User: This thread follows an antibody Fv, one heavy and one light variable domain, designed against the FAD assembly factor SdhE from Stappiaceae. Residues are numbered straight along each chain as shown.

Target, SdhE: MTAENPNTAVEGPLDPRRKRILFRSTHRGIREMDILLGGFIRQHVASLEDDELDEVEAMLDIPDQELYAWMTGRTQVPAKWDTALFRRILEFRKQQVAG

Starting design, heavy then light: VH: QVQLTESGPGLVAPSQSLSITCTVSGFNITLKIFHWVRQPPGKGLEWLVVIKGNEKEYYNSALKSRLSISKDNSKSQVFLKMNSLQTDDTAMYYCARGFFMGYWGQGTTLTVSS VL: DIELTQSPATLSVTPGDSVSLSCRASQSIGSDLHWYQQKSHESPRLLIKYATQRESGIPSRFSGSGSGTDFTLSINSVETEDFGMYFCQQSEDQPATFGGGTKLEIK

A model of the two together, with the target as the first chain:
């Protein structure tokens, strides 16, 4: 039921910044990271606000092995990265793993 | 387009408590990151505290026992409280927003004096 | 706490000069170093984030470099609106800390 008249709920054109973030998050080279981070970004990048885009861009500069270790709980998330956005990404991963 | 406006009491006596408010216009603050930073007259910047949107709070370790940060999402306000004020707490107090502190208010002056 | 040491404390230059401002960290902070400008009677303004990334709206004459412990803010061809204070700030560890600042003033 489309209460708002969006027919193909078109993804709409993404601006260049969001396109770059989506590309970087899905082409990291480690399959697990493509699934975890890339999956979240694919689903949410259109709705992230500028502050959240800043955080994601910084997160994408983290070496994959380190970021993966935090996301899987092998090492503790540093205080710097203990943010509402990072927790949303962790929750997204839990939903993917539970399935 | 996003604006941060600090407001506070201006002048307080030693040993009193401070409450400064950062009013945010232009967006929902629920998941946003906010900092408080102060600058004594003629001196550099001192970071005080951050709240990270998931209610995680990290404090300047030297001031932690006297500081607290909170927010009211429905009013788009962020609060700094500081207890046991002394004259060396005299400073300009800024709120700043973002992971990299990209958005700053204009600041509010606090003078602690008898 | 991570200490940031900025040098020099003051740079006196003529508009058109190119300058470099130094920030040195007491321990490695990777690239978690950011630069702010503060003009007289104004709030700080973010110039460079994550050592090298110019914030949107910042003129291209500003650039940042360095990693680890040694960082530089460069201003090519200083303009009159560039005079003021410059601060570095680290976010690698808590508490976040600022350097003492470098004053850029007209010669």
């Amino acid at each position: 039921m489309t209460a708002e008249n969006p027919n193909t709920a078109v993804e709409g054109p993404l601006d260049p910044r969001r396109k770059r973030i989506l590309f970087r998050s899905t082409h990291r080279g480690i399959r697990e990271m493509d699934i975890l981070l890339g999956g979240f970004i694919r689903q949410h990048v259109a709705s992230l606000e500028d502050d959240e885009l800043d955080e994601v861009e910084a997160m994408l500069d983290i070496p994959d092995q380190e970021l993966y270790a935090w996301m899987t709980g092998r090492t503790q998330v540093p205080a710097k990265w203990d943010t509402a956005l990072f927790r949303r990404i962790l929750e997204f991963r839990k939903q993917q793993v539970a399935g | 387009q996003v604006q941060l406006t600090e407001s506070g009491p201006g002048l307080v006596a030693p040993s009193q408590s401070l409450s400064i408010t950062c009013t945010v216009s232009g967006f929902n603050i629920t998941l946003k990151i906010f900092h408080w930073v102060r600058q004594p007259p003629g001196k550099g910047l001192e970071w005080l505290v951050v709240i990270k949107g998931n209610e995680k709070e990290y404090y300047n370790s030297a001031l932690k026992s006297r500081l607290s940060i909170s927010k009211d999402n429905s009013k788009s306000q962020v609060f700094l409280k500081m207890n046991s004020l002394q004259t060396d707490d005299t400073a300009m107090y800024y709120c700043a927003r973002g992971f990299f502190m990209g958005y700053w208010g204009q600041g509010t002056t606090l003078t602690v004096s008898s | 706490d991570i200490e940031l040491t900025q040098s020099p404390a003051t740079l006196s230059v003529t508009p058109g000069d190119s300058v470099s401002l130094s920030c040195r960290a007491s321990q490695s902070i990777g690239s978690d170093l950011h630069w702010y400008q503060q003009k007289s009677h104004e709030s700080p303004r973010l110039l460079i984030k994550y050592a090298t990334q110019r914030e949107s709206g910042i003129p291209s004459r500003f650039s940042g470099s360095g990693s680890g412990t040694d960082f530089t803010l460069s201003i090519n061809s200083v303009e009159t609106e560039d005079f003021g204070m410059y601060f570095c700030q680290q976010s690698e560890d808590q508490p976040a800390t600022f350097g003492g600042g470098t004053k850029l003033e007209i010669k």

How does the starting design sit on the target?

Expert: Everything here, poses and outcomes alike, comes from computation; nobody has measured how tightly any of these designs binds. In the modelled complex, the heavy chain does most of the work. Its first loop puts L31 on the target's A84 and pairs K32 with the target's E49. In its second loop, K52 hydrogen-bonds to the backbone of A79 and K80 and lies on T83, N54 rests on A84 and R87, K56 pairs with D82 while sitting near the like-charged R87, and Y58 reaches A79 and D82. In its third loop, R97 pairs with D51, F99 lies against E55 and W81, and F100 covers D54 and A58. The light chain adds two salt bridges, D32 to K80 and K49 to D54, although K49 also has the target's R17 nearby.

So the target offers acidic residues on one side (E49, D51, E52, D54), basic ones on another (K80, R87, R88), and a small, fairly greasy patch around A79, W81, T83 and A84. The starting design is the first reference. A replacement becomes part of the reference only if computed binding improves.

User: Trial 1 changes two neighbors on the light chain together, K49A/Y50N. What happens?

Expert: Computed binding goes down, and the reference stays as it is. K49 held a salt bridge to the target's D54, and Y50 only grazed K80. With both replaced, the model offers no pose trustworthy enough to read contacts from. Alanine cannot carry the positive charge that faced D54, which may be part of the loss, but this trial can't separate the two replacements.

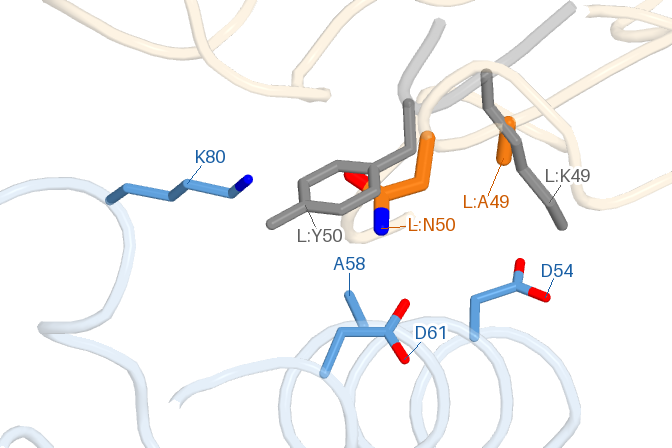
Light K49A and Y50N, with the target's D54, A58, D61 and K80; the old side chains are gray, the new ones orange and the target's residues blue. The close-ups each come from a single predicted structure, whose polar contacts are dashed; the discussion ignores those that don't recur across predictions.

User: Trial 2 moves to the second heavy loop, with K52Q on the starting design.

Expert: This one also takes computed binding down, so K52 stays. The lysine side chain hydrogen-bonds to the backbone of the target's A79 and K80 and lies on T83, while its own backbone pairs with that of A84. The glutamine version has no reliable modelled pose, so there are no new contacts to set against these, and the cause remains open.

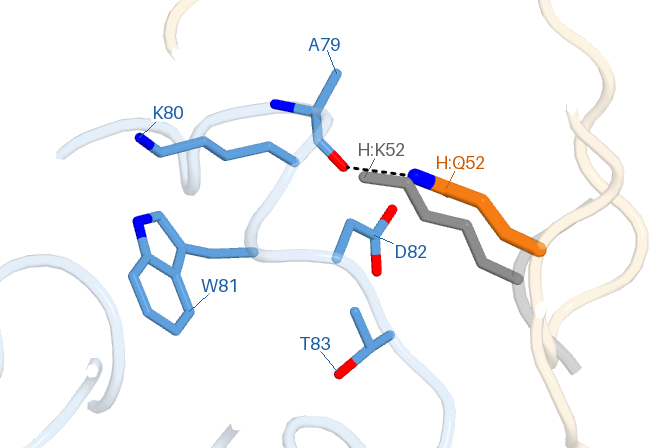
Heavy K52Q beside the target's A79, K80, W81, D82 and T83.

User: Trial 3 is N54E, two positions further along the same loop.

Expert: Computed binding goes up by a large margin, and E54 joins the reference. N54 had rested on the target's A84 and R87; E54 makes only light contact with R87. Elsewhere, heavy R97 adds a salt bridge to E49 alongside the one it has with D51. A likely reason is charge: an acidic side chain suits a neighborhood containing the basic R87. The direct contact is slight, though, so it hardly accounts for the whole gain.

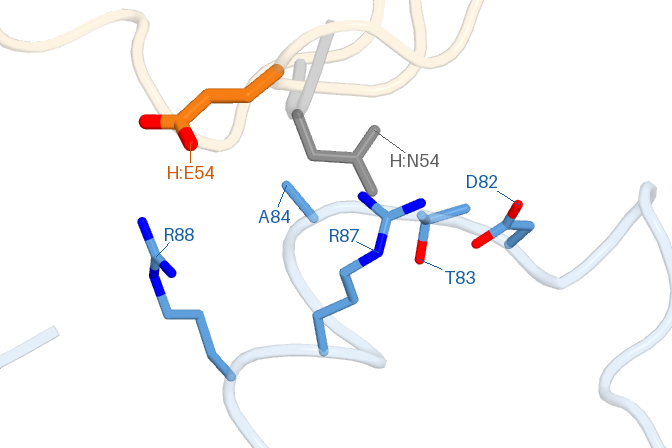
Heavy N54E near the target's D82, T83, A84, R87 and R88.

User: Trial 4 goes to the third light loop, with E92Y.

Expert: Down again, and E92 is kept. In the reference, E92 just brushes the target's K80; Y92 has no lasting contact with the target at all. The inference is that a negative charge near a lysine is worth something even at the edge of the interface, and tyrosine doesn't supply it.

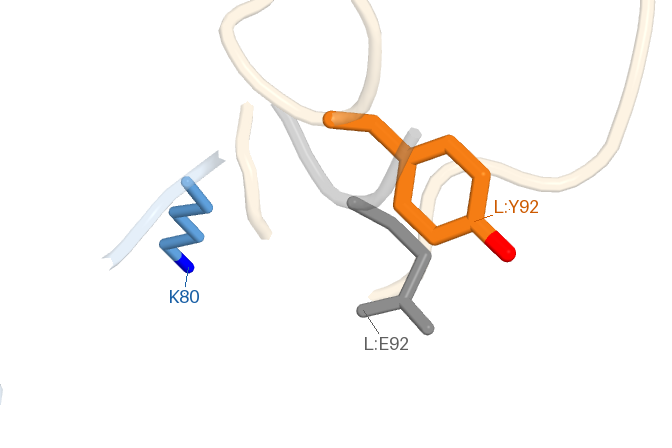
Light E92Y and the target's K80.

User: Trial 5 replaces a residue in the first heavy loop, I33N.

Expert: Computed binding drops steeply, so the replacement is not carried forward. I33 packs against the target's T83. N33 manages only faint contact with T83 and E55, and the backbone pairing between heavy K52 and the target's A84 disappears too. Asparagine is smaller and more polar than isoleucine, which probably makes it a poor substitute in a packing role.

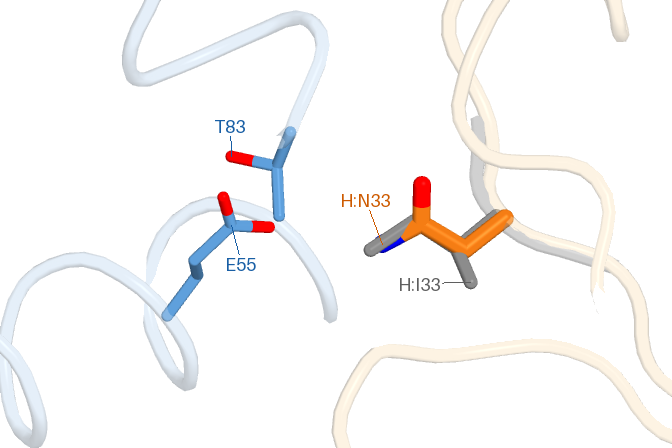
Heavy I33N with the target's E55 and T83.

User: Trial 6 pairs two replacements in the third heavy loop, R97L/G98A.

Expert: The result is a large fall in computed binding, and both original residues remain. R97 bridged the target's E49 and D51, whereas L97 keeps no steady contact. Position 98 touches D51 lightly before and after. Heavy K32 partly fills in with a salt bridge to D51, and heavy F27 comes to rest on E49, but L31 lets go of R88 and K52 loses its backbone pairing with A84. Leucine has no charge to offer two acidic residues, a probable reason for the fall, though G98A came along and its share is unknown.

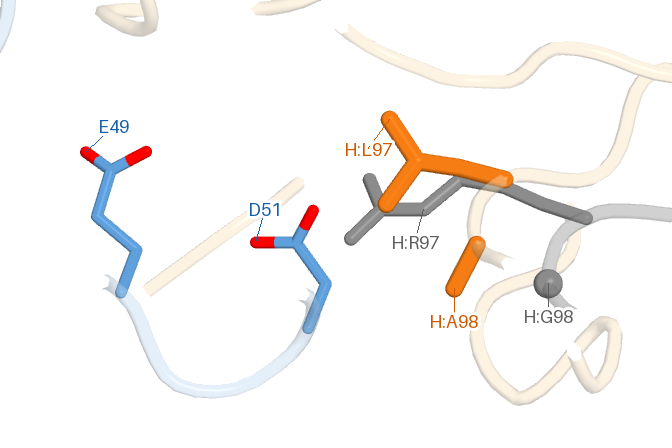
Heavy R97L and G98A opposite the target's E49 and D51.

User: Trial 7 trims two heavy side chains at once, L31V in the first loop and Y103V at the end of the third.

Expert: Computed binding falls far below the reference, which is unchanged. L31 covered the target's A84 and R88; V31 still reaches A84 but not R88. Y103 lay on D51, and V103 has no stable contact. The backbone pairing of heavy K52 with A84 is also missing. Both new side chains are smaller, so lost contact area is a reasonable explanation, with no way to divide it between them.

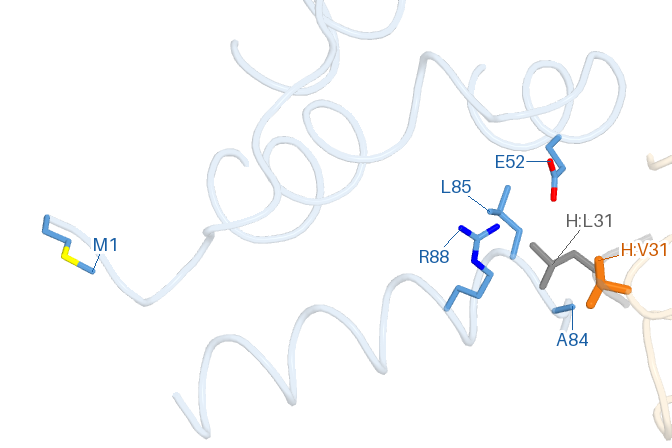
Heavy L31V beside the target's M1, E52, A84, L85 and R88.

User: Trial 8 swaps one basic residue for another in the first heavy loop, K32R.

Expert: Computed binding goes down, so lysine stays. K32 forms salt bridges with the target's E49 and E52. R32 keeps E52 and picks up D51, but only packs against E49, and heavy R97 loses its own bridge to E49. Contacts from L31 to R88 and from the K52 backbone to A84 vanish as well. Since the charge is the same, the difference may lie in arginine's bulkier head group, which seems to disturb how the two basic residues share the acidic patch.

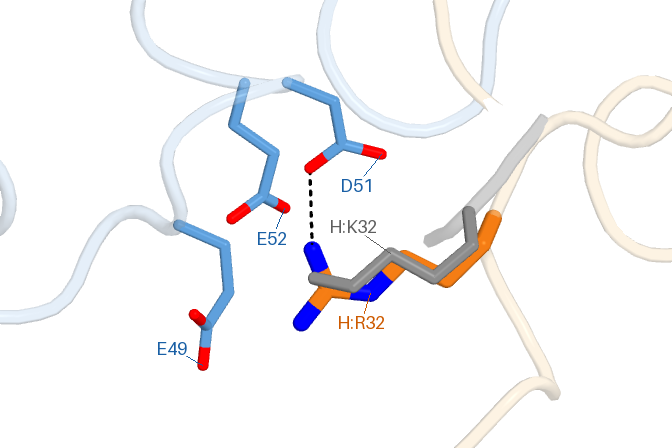
Heavy K32R facing the target's E49, D51 and E52.

User: Trial 9 returns to K52Q, this time with E54 already in the reference.

Expert: Now computed binding goes up, and Q52 becomes part of the reference. Its side chain hydrogen-bonds to the backbone of the target's A79 and D82, it still lies on T83, and the backbone pairing with A84 survives. The one recorded loss is a hydrogen bond from light Y50 to K80. Glutamine is polar enough to do lysine's hydrogen-bonding job without its charge. The same replacement fared badly when position 54 was asparagine, so its value appears to depend on E54; the contacts don't show how.

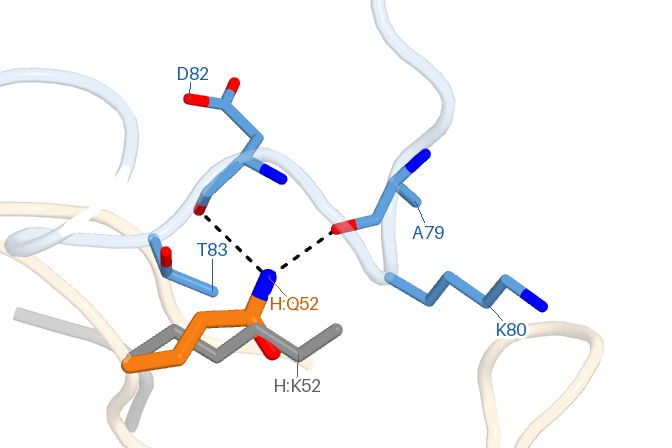
Heavy K52Q, on the design carrying E54, with the target's A79, K80, D82 and T83.

User: Trial 10 shortens a residue in the third light loop, Q94A.

Expert: That costs a great deal of computed binding, and Q94 is retained. The glutamine packs on the target's A79, while A94 has no lasting contact with the target. The simplest inference is size: alanine is too short to cover the same spot.

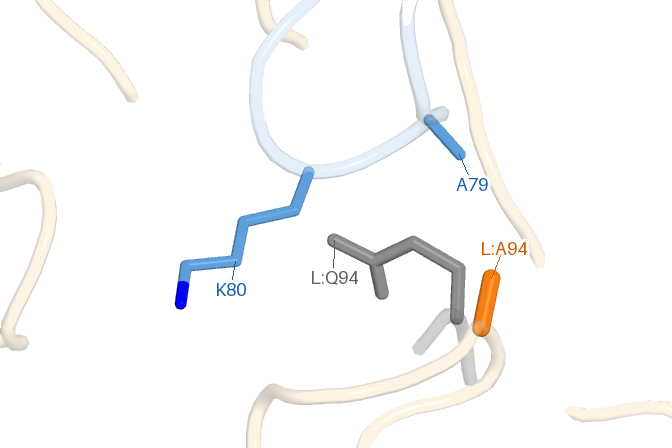
Light Q94A near the target's A79 and K80.

User: Trial 11 adds a hydroxyl in the third heavy loop, F99Y.

Expert: Computed binding goes down, and F99 holds its place. On contacts alone this is a surprise: Y99 still packs on the target's E55 and W81, as F99 did, and its side chain gains a hydrogen bond to the backbone of K80. The contacts don't explain the loss. It is a reminder that an extra hydrogen bond need not improve a prediction.

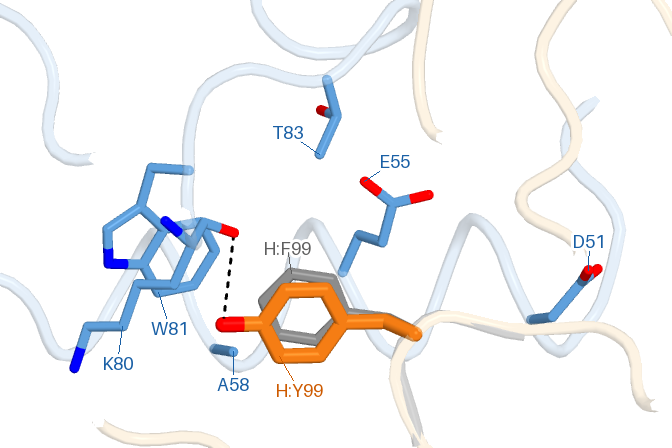
Heavy F99Y among the target's D51, E55, A58, K80, W81 and T83.

User: Trial 12 puts a large aromatic at the position that changed in trial 9, Q52W.

Expert: Computed binding falls sharply, leaving Q52 in the reference. Q52 combines side-chain hydrogen bonds to the backbone of A79 and D82 with packing on T83. The model finds no dependable placement for the tryptophan version, so its contacts can't be read. Tryptophan is much bulkier than glutamine and may simply not fit where Q52 does.

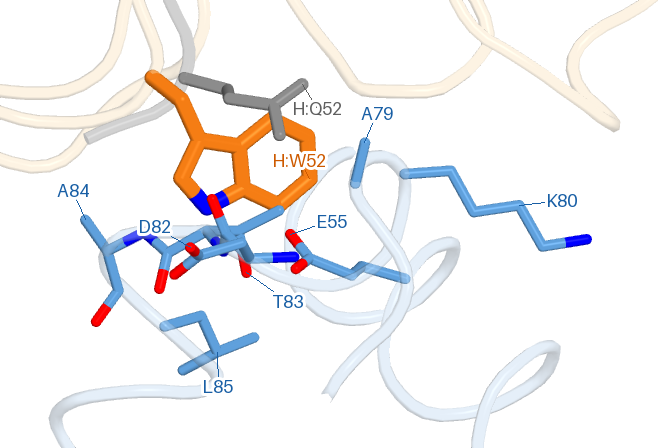
Heavy Q52W laid onto the earlier design's pose, with the target's E55, A79, K80, D82, T83, A84 and L85.

User: Trial 13 is K49Y on the light chain, this time without a change at Y50.

Expert: A large drop in computed binding follows, and the lysine stays. K49 pairs with the target's D54 despite the nearby R17. The tyrosine version gives no pose worth interpreting. Tyrosine brings size and an aromatic ring but no positive charge for D54, a plausible reason for the drop.

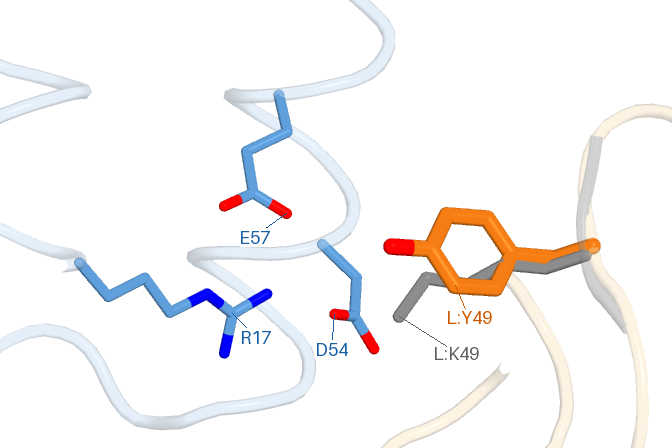
Light K49Y laid onto the earlier design's pose, with the target's R17, D54 and E57.

User: Trial 14 makes two heavy positions more polar together, L31Q/F99S.

Expert: Computed binding goes down heavily, and neither replacement is kept. In the reference, L31 covers the target's A84, L85 and R88, and F99 packs on E55 and W81. The double variant has no confidently modelled interface to compare. Two hydrophobic side chains give way to polar ones, which likely weakens the packing, but the trial doesn't reveal which loss matters more.

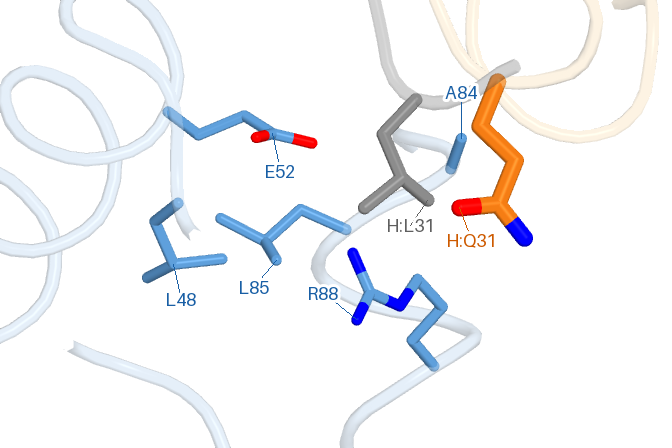
Heavy L31Q beside the target's L48, E52, A84, L85 and R88.

User: Trial 15 tests position 99 by itself, with F99H.

Expert: Computed binding drops a long way, so phenylalanine remains. It had been packing on the target's E55 and W81; with histidine, the model commits to no reliable pose. Histidine has a ring, but a smaller and more polar one, perhaps a poorer match for W81.

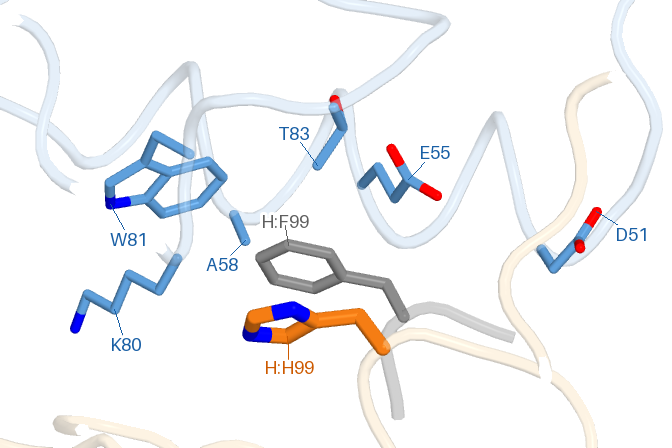
Heavy F99H among the target's D51, E55, A58, K80, W81 and T83.

User: Trial 16 strips light position 49 to its minimum, K49G.

Expert: Again computed binding goes down by a wide margin, and K49 stays. G49 has no side chain to reach the target's D54, so the salt bridge is gone, along with the crowding near R17. Some contacts appear elsewhere: heavy F99 and light D32 pack on K80, and light Y50 packs on W81. Others go, as heavy L31 leaves L85 and R88 and K32 stops packing on E52. As a single replacement with a readable pose, it supports the inference that the bridge to D54 outweighs the nearby like charge.

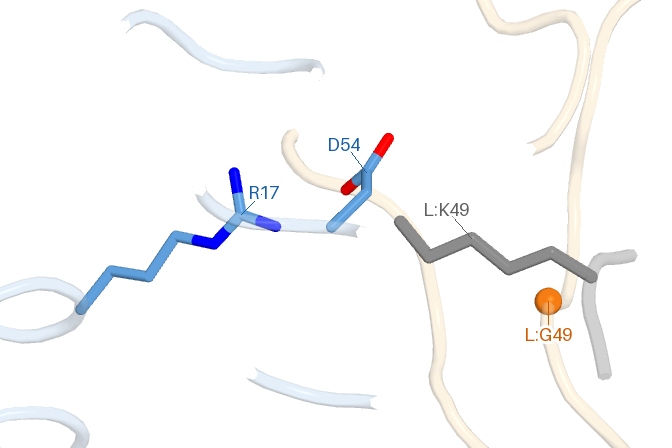
Light K49G with the target's R17 and D54.

User: Trial 17 joins one replacement from each chain, heavy K56S and light D93N.

Expert: Computed binding goes up, and both enter the reference. K56 had a salt bridge to the target's D82 but sat close to the like-charged R87. S56 gives up both and hydrogen-bonds through its side chain to the backbone of D82. Heavy E54 now also makes a hydrogen bond to R87 through its own backbone. Light position 93 has no steady target contact in either form. Relief from the positive charge near R87 is a likely contributor, but the two replacements were never tried apart, so the credit stays shared.

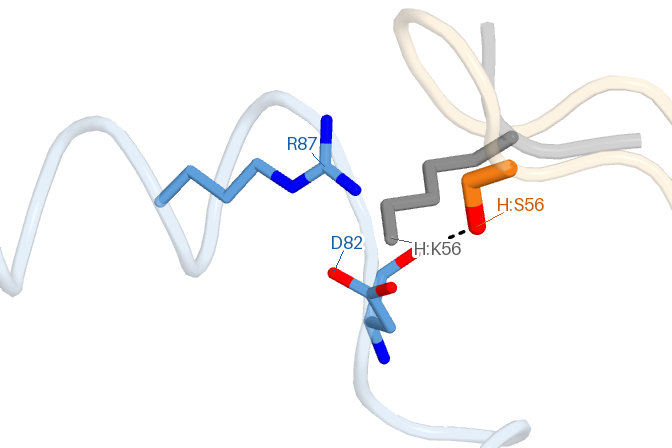
Heavy K56S beside the target's D82 and R87.

User: Trial 18 is light Y50H, on that updated reference.

Expert: Computed binding is essentially unchanged, and the reference keeps its tyrosine. Y50 packs on the target's A58 and hydrogen-bonds to K80, while H50 has no lasting contact. Losing both at so little cost suggests this position contributes little, though the contacts don't say what makes up for them.

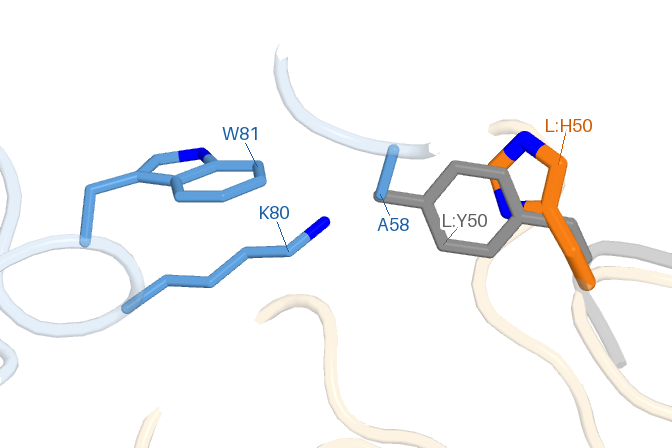
Light Y50H near the target's A58, K80 and W81.

User: Which design comes out best, and what does this target want from a binder?

Expert: The best is the reference after trial 17: heavy K52Q/N54E/K56S with light D93N. Its computed binding is far above that of the starting design.

Best design, heavy then light: VH: QVQLTESGPGLVAPSQSLSITCTVSGFNITLKIFHWVRQPPGKGLEWLVVIQGEESEYYNSALKSRLSISKDNSKSQVFLKMNSLQTDDTAMYYCARGFFMGYWGQGTTLTVSS VL: DIELTQSPATLSVTPGDSVSLSCRASQSIGSDLHWYQQKSHESPRLLIKYATQRESGIPSRFSGSGSGTDFTLSINSVETEDFGMYFCQQSENQPATFGGGTKLEIK

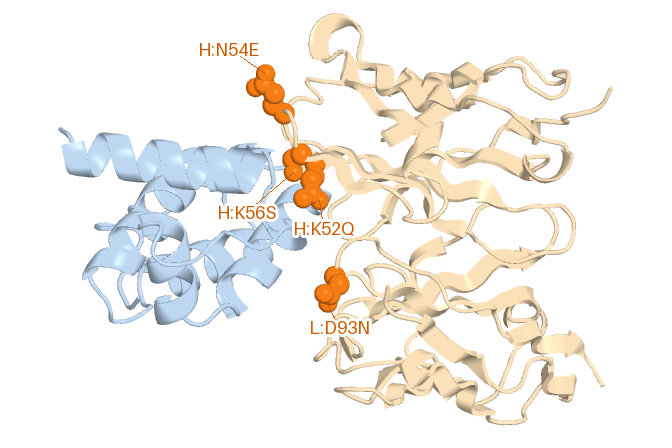
The whole final complex, target pale blue and binder pale orange, with the side chains that differ from the start as orange spheres.

The predictions favor matching charge to each side of the site. Facing the acidic E49, D51, E52 and D54, they favor lysine at heavy 32, where arginine does worse, and lysine at light 49, where alanine (alongside Y50N), tyrosine and glycine all lose. Heavy R97 seems to belong to this group, though it was only tested together with G98A. Facing the basic K80 and R87, they favor glutamate at light 92 and heavy 54.

Around A79, W81, T83 and A84, they favor side chains that fill space. Heavy 33 does better with isoleucine than asparagine, and light 94 with glutamine than alanine. Heavy 99 is strict: phenylalanine beats both tyrosine and histidine, and serine fails alongside L31Q. Leucine at heavy 31 and tyrosine at heavy 103 look useful, but they were only ever changed in pairs.

In the second heavy loop, they favor modest, uncharged polar residues beside E54: glutamine at 52, and probably serine at 56, with the doubt that D93N came with it. Tryptophan at 52 is one to avoid, and glutamine there is predicted to help only once E54 is in place. Light 50 appears tolerant, since histidine does about as well as tyrosine.

What to avoid, then, is removing a charge that faces its opposite, shrinking or polarizing the packing residues, and judging a replacement by its contact list alone.